User: The site to be covered mixes charged side chains with nonpolar patches and exposed backbone, so a binder must bury surface without stranding polar groups. It belongs to a nucleoside triphosphate pyrophosphatase from the Parcubacteria group.

Target: MKIVLGSSSKQRKDIFMAMGYAFEVISSDIDERSIRRSGPKELALALAMAKSDSLCKRLQGSCILITADTVVTWDGTLREKPVDAKEARFFLETASEHPSFVYSAVVVTNTETKKRAGGVDEARVFFLKIPEENIENLIRRADVFGFAGGFAIEDPLIAPYVASVKGERGTIMGLPQELTEKLIAEVSE

Starting minibinder: MKIVDAKELAKEGYELLIEKKGDYFILYMIRDGQKFKVDTYTEESLKEYLKEYYIDFFEYLLKKQ

Structure prediction before any mutation:
Amino acid sequence: MKIVLGSSSKQRKDIFMAMGYAFEVISSDIDERSIRRSGPKELALALAMAKSDSLCKRLQGSCILITADTVVTWDGTLREKPVDAKEARFFLETASEHPSFVYSAVVVTNTETKKRAGGVDEARVFFLKIPEENIENLIRRADVFGFAGGFAIEDPLIAPYVASVKGERGTIMGLPQELTEKLIAEVSE
Amino acid sequence: MKIVDAKELAKEGYELLIEKKGDYFILYMIRDGQKFKVDTYTEESLKEYLKEYYIDFFEYLLKKQ
């Protein structure tokens, strides 16, 4: 049965490929702002489920579909993808003041049997102060606007300022490896 | 604080369920009549999470003691 990754995220594609899977890619186009939950774990899980629901309406034939969503909080406050340079700068300037909590939800759907499994994994990133020069360069490149919290820990301009990580790096990058493998097994039984 | 049976919480219209498993608690999200595990908590870490993100639900649970 073919495997489909329901995400256009480069980070998620790279992780899933490194896990040794052969897969096709499709992305969903849901209105994420219409889906709200008070808790960050519930929000991530609800968004991953909504992506699965949307893609299942479009997919032909039987597959194992993987959808995911990543939510970041900082001092209890949701930090979504920055909407402009001012917000991106604020996120990156303040990143060292509190840990960034990263919640990545994964939903796996067997479209043949209709079995669906889901879960959430948590990781934390502790930043050193990121130099203003690096922040401005990141904003000029404009890819910070694609990341919750405004950061990708693998970026050469950010990586030297990651003091420590608690949890899986895959969770921070958007696809928890252990959780994803567990969920694939659950829907394949 | 006492954690209410999952059936009771669903009847009250919450999307969340909490199950006590010995000294630990499992938080679930309900979707289409199916429960999906969100996380496992100690009593103290569950209280912290609920106070921060679900204060009305936390206060509801306190009244149920």
């Amino acid at each position: 049965m073919k495997i489909v990754l329901g995400s256009s995220s480069k980070q998620r594609k790279d992780i899933f490929m490194a896990m040794g899977y052969a897969f096709e890619v499709i992305s969903s186009d849901i209105d994420e702002r219409s889906i709200r939950r008070s808790g960050p774990k519930e929000l991530a899980l609800a968004l991953a489920m909504a992506k699965s629901d949307s893609l299942c309406k479009r997919l032909q034939g039987s597959c194992i579909l993987i959808t995911a969503d990543t939510v970041v909080t900082w001092d209890g406050t949701l930090r979504e993808k920055p909407v402009d340079a001012k917000e991106a700068r604020f996120f990156l300037e303040t990143a060292s003041e509190h840990p960034s909590f990263v919640y990545s939800a994964v939903v796996v759907t067997n479209t043949e049997t209709k079995k669906r499994a889901g879960g959430v994994d948590e990781a934390r990133v502790f930043f050193l102060k990121i130099p203003e020069e690096n922040i401005e360069n990141l904003i000029r490149r404009a890819d910070v606007f694609g990341f919750a919290g405004g950061f990708a820990i693998e970026d050469p301009l950010i990586a030297p300022y990651v003091a420590s990580v608690k949890g899986e790096r895959g969770t921070i990058m958007g696809l928890p490896q252990e959780l994803t493998e567990k969920l694939i097994a659950e829907v394949s039984e | 604080m006492k954690i209410v049976d999952a059936k009771e919480l669903a009847k009250e219209g919450y999307e969340l369920l909490i199950e006590k498993k010995g000294d630990y608690f499992i938080l679930y999200m309900i979707r289409d009549g199916q429960k999906f595990k969100v996380d496992t908590y100690t009593e103290e870490s569950l209280k912290e999470y609920l106070k921060e993100y679900y204060i009305d639900f936390f206060e509801y649970l306190l009244k149920k003691q």

Advisor: All structures and outcomes here are computed, and none is measured. Each step is compared with the best design so far.

User: Binder Y49, in the helix, lies against target P40, K41 and E42 and hydrogen-bonds to E42. What does Y49F do to affinity?

Advisor: It lowers predicted affinity sharply, leaving no reliable binding pose. Only the hydroxyl is removed, so its bond to E42 probably matters.

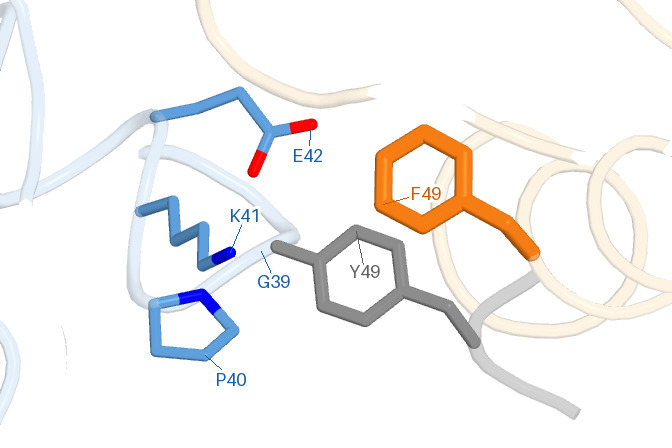
Y49F beside target G39, P40, K41 and E42, with the old side chain gray, the new one orange and target residues blue. Only one of the repeated predictions is pictured each time, with dashes for its possible hydrogen bonds; the discussion ignores those that don't recur across predictions.

User: Binder loop residues D5 and A10 make no lasting target contact. Do D5S and A10P together weaken or strengthen the grip?

Advisor: They strengthen the predicted grip, and both are carried forward. Neither new residue engages the target. Proline might stiffen its loop, but the credit cannot be divided.

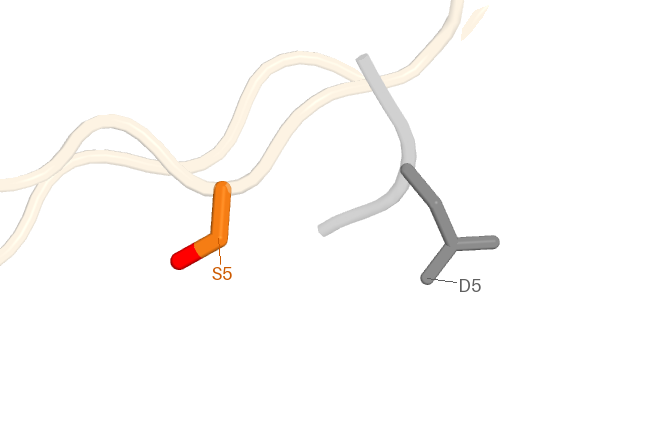
D5S, with the old binder overlaid on the new pose and no target residue near enough to draw.

User: Binder K37 grazes target L45, G118 and G119. Does K37Q damage binding?

Advisor: It does; predicted binding suffers. Glutamine still brushes both glycines, and such faint contacts don't explain the loss.

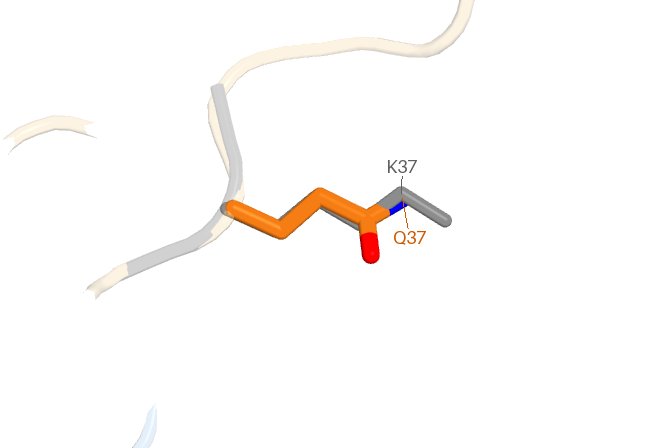
K37Q, with no target residue near enough to draw.

User: Binder E52 just reaches target G76. Is the E52S variant worse?

Advisor: No, it is predicted to be about equivalent, and is not kept. Serine loses that contact, which seems dispensable.

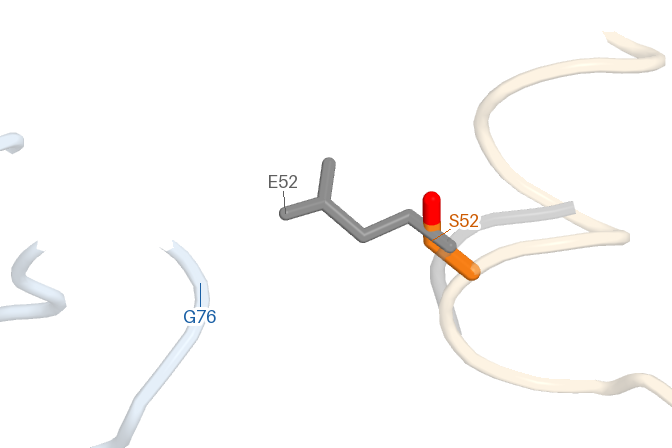
E52S near target G76.

User: Binder E12, in a loop, rests on target R37 and S38 and hydrogen-bonds to S38. Tell me what E12V does to affinity.

Advisor: It leaves predicted affinity about unchanged, so E12 stays. Valine loses those contacts, but binder Y14 gains a bond to the S38 backbone, perhaps compensating.

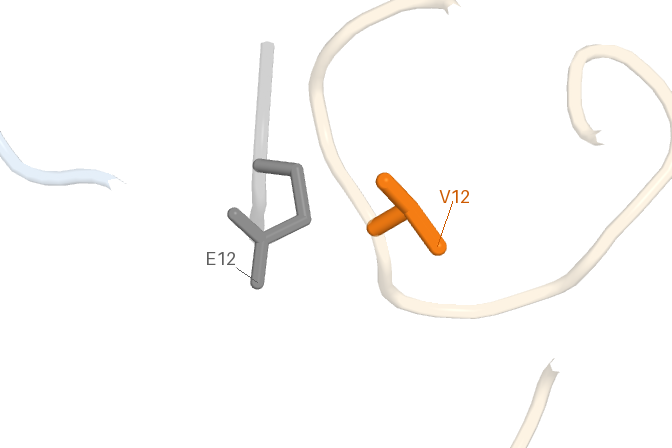
E12V, with the old binder overlaid on the new pose and no target residue near enough to draw.

User: Binder Y14 leans on target R37. Binder Y54 covers target S38, G39 and E42, hydrogen-bonding to E42 and the G39 backbone. Do Y14H and Y54N together weaken or strengthen the grip?

Advisor: They greatly weaken it in the model. Histidine makes no lasting contact, and the short asparagine only skims S38. Losing Y54's bonds is a plausible cause, though neither mutation is isolated.

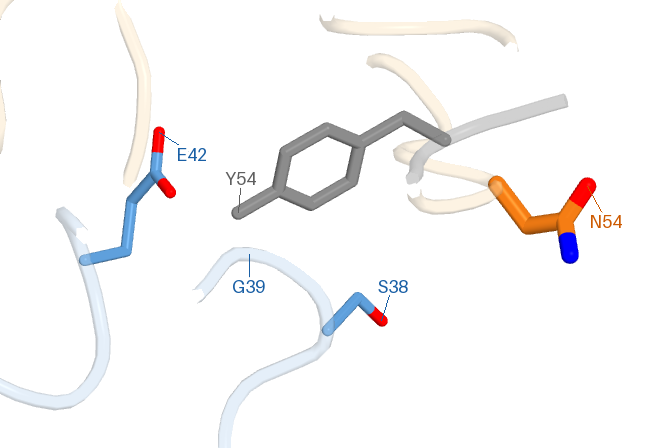
Y54N beside target S38, G39 and E42.

User: Binder R31, on a strand, lies against target M49 and forms a salt bridge with D53. Assess whether R31K with Y54K, which replaces that same tyrosine, damages binding.

Advisor: It does; predicted binding suffers badly, and no dependable pose emerges. Both failed pairs remove Y54, which casts suspicion there without clearing R31K.

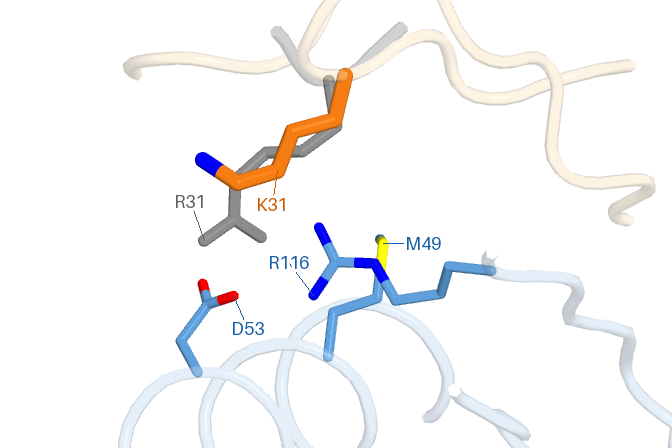
R31K near target M49, D53 and R116.

User: Is R31Q alone, at that position by target M49 and D53, worse than the best design so far?

Advisor: No, it is computed to be about equal, and is not adopted. Glutamine keeps the M49 contact and hydrogen-bonds to target R37, so the salt bridge appears replaceable.

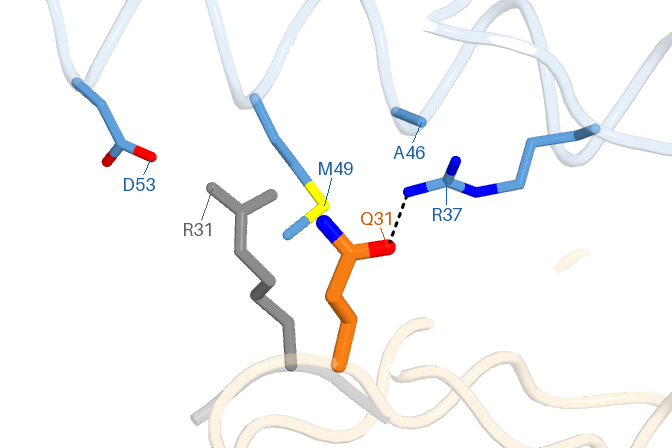
R31Q among target R37, A46, M49 and D53.

User: Binder Y49 now bonds to the target's K41 backbone as well as E42. What does Y49D do to affinity?

Advisor: Predicted affinity falls steeply. Aspartate makes no lasting contact, and binder Y41 loses its bond to K41. Taken with Y49F, this suggests the position needs both the ring's reach and the hydroxyl.

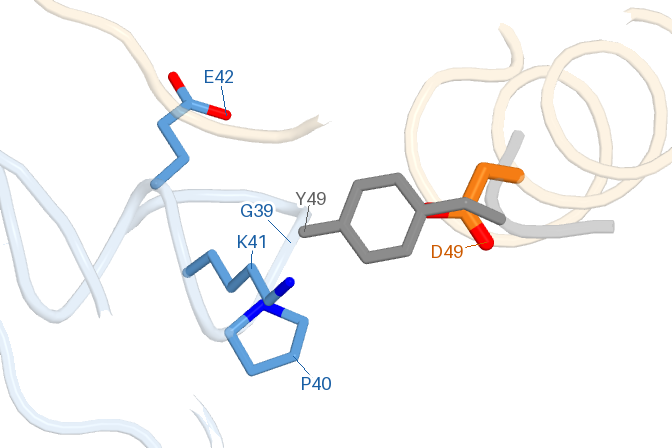
Y49D beside target G39, P40, K41 and E42.

User: Does R31Y, replacing the arginine that contacts target M49 and D53, weaken or strengthen the grip?

Advisor: It strengthens the modelled grip and is carried forward. Tyrosine sits against M49 and hydrogen-bonds to D53, although binder M29 loses touch with M49. An aromatic ring probably suits methionine better than arginine or glutamine does, while the hydroxyl still serves the carboxylate.

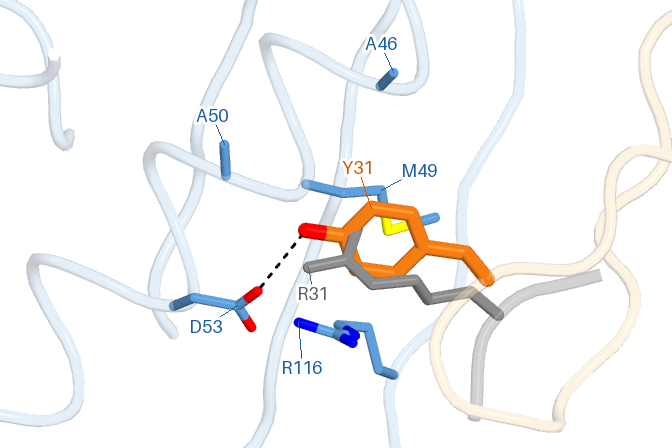
R31Y among target A46, M49, A50, D53 and R116.

User: Binder Y41, on a strand, hydrogen-bonds to target K41. Does Y41W damage binding?

Advisor: It does, severely, in the prediction. Tryptophan makes no lasting contact, and binder V38 and Y49 also lose interactions. The bulkier ring has no hydroxyl to accept lysine's hydrogen bond, and may unsettle its neighbours.

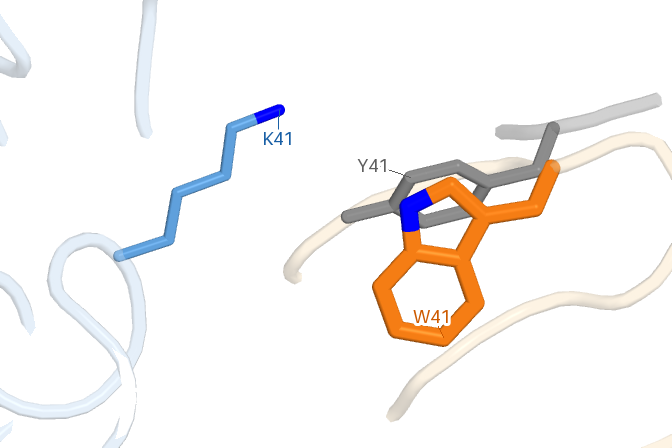
Y41W beside target K41.

User: Binder F36, on the same strand, nestles against target M49, R116 and A117. Is the F36K variant worse?

Advisor: Yes, it is predicted to be far worse, with no trustworthy pose. Lysine probably fails because it brings charge to a largely nonpolar patch, next to a positive arginine.

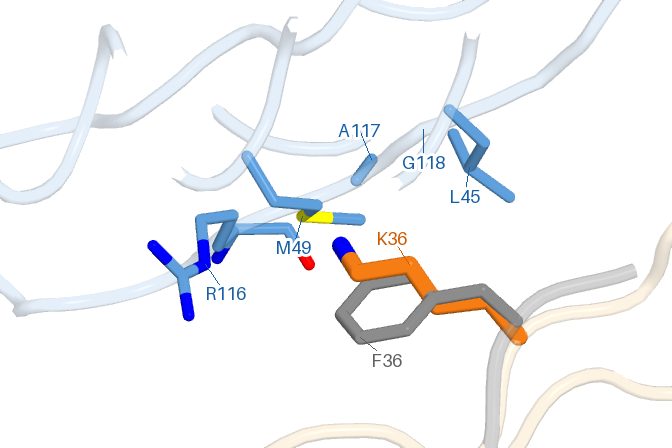
F36K overlaid on the earlier design's pose, near target L45, M49, R116, A117 and G118.

User: Binder V38 sits against target K41 and E42. Tell me what V38I does to affinity.

Advisor: Predicted affinity hardly moves, so valine stays. Isoleucine touches the same residues, and its extra carbon apparently adds little.

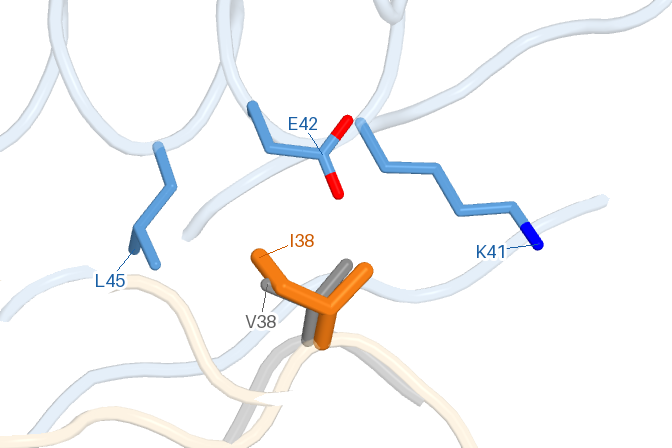
V38I beside target K41, E42 and L45.

User: Does F36E, replacing the ring against target M49, R116 and A117, weaken or strengthen the grip?

Advisor: It greatly weakens the predicted grip. Glutamate touches M49 and forms a salt bridge with R116, but the A117 contact goes, and binder Y31 loses M49 and D53. With both charges failing, nonpolar coverage looks like the real requirement.

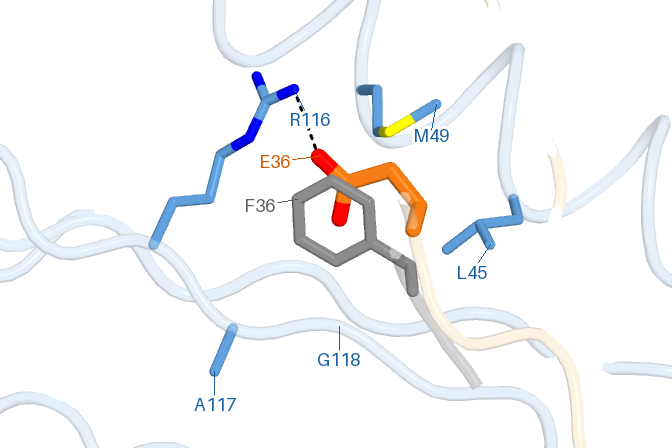
F36E near target L45, M49, R116, A117 and G118.

User: Binder E8, on the first strand, has no lasting target contact. Assess whether E8Y damages binding.

Advisor: It doesn't; predicted binding improves, and the mutation is kept. Tyrosine doesn't engage the target either, so contacts leave the gain unexplained. It may favor the binder's strand structure.

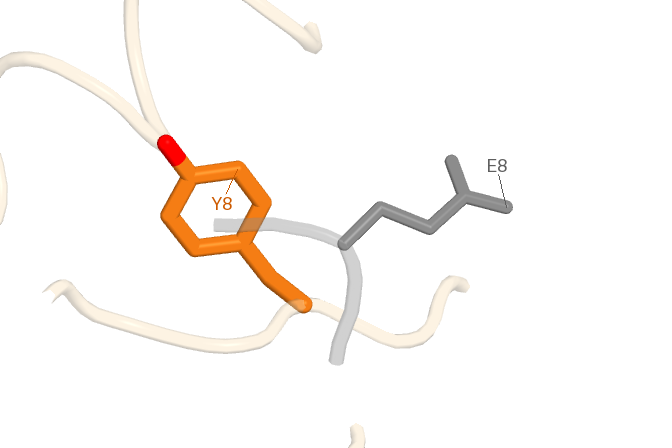
E8Y, with the old binder overlaid on the new pose and no target residue near enough to draw.

User: Binder L16, on a strand, now only brushes target E42. Is the L16R variant worse?

Advisor: Yes, it is predicted to be worse. Arginine gains a salt bridge with E42, while binder Y49 loses its bond to the K41 backbone. E52S lost that bond harmlessly, so the cause may instead be crowding around E42, which Y49 and Y54 already engage.

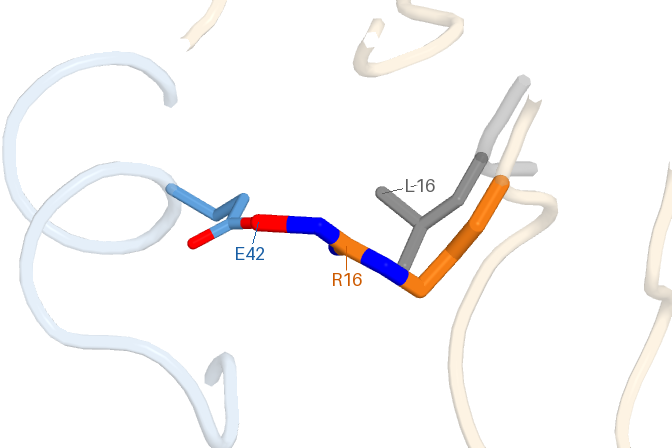
L16R beside target E42.

User: Which design is best overall, and what does this target want?

Advisor: The best carries D5S, E8Y, A10P and R31Y. It is predicted to bind far better than the start, with a confidently modelled interface.

Final sequence: MKIVSAKYLPKEGYELLIEKKGDYFILYMIYDGQKFKVDTYTEESLKEYLKEYYIDFFEYLLKKQ

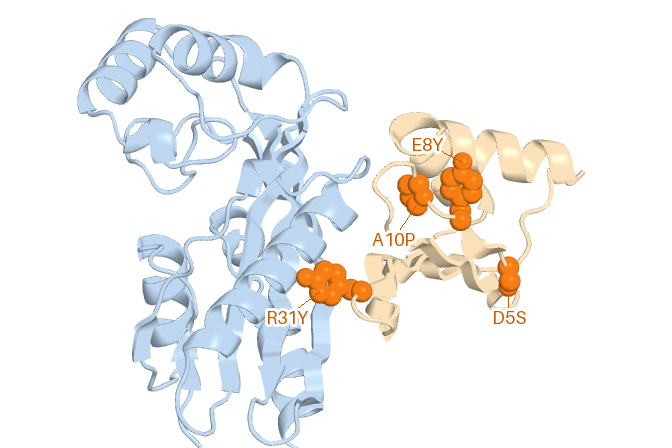
The final complex, with the target pale blue, the binder pale orange and side chains that differ from the start as orange spheres.

The predictions favor aromatic side chains whose polar groups find partners. Around target G39 to E42, they favor tyrosine at binder positions 49 and 41, and probably 54, which was changed only in pairs. Around target M49, they favor phenylalanine at binder position 36 and tyrosine at 31, whose hydroxyl reaches target D53. Binder position 38 accepts valine or isoleucine, while 12 and 52 tolerate the substitutions tried.

The predictions argue against removing those hydroxyls, placing either charge at binder position 36, or making K37Q. They also warn against trading a nonpolar side chain for a salt bridge, as F36E and L16R do. Positions outside the interface deserve attention too, since mutations there improve predicted binding without touching the target.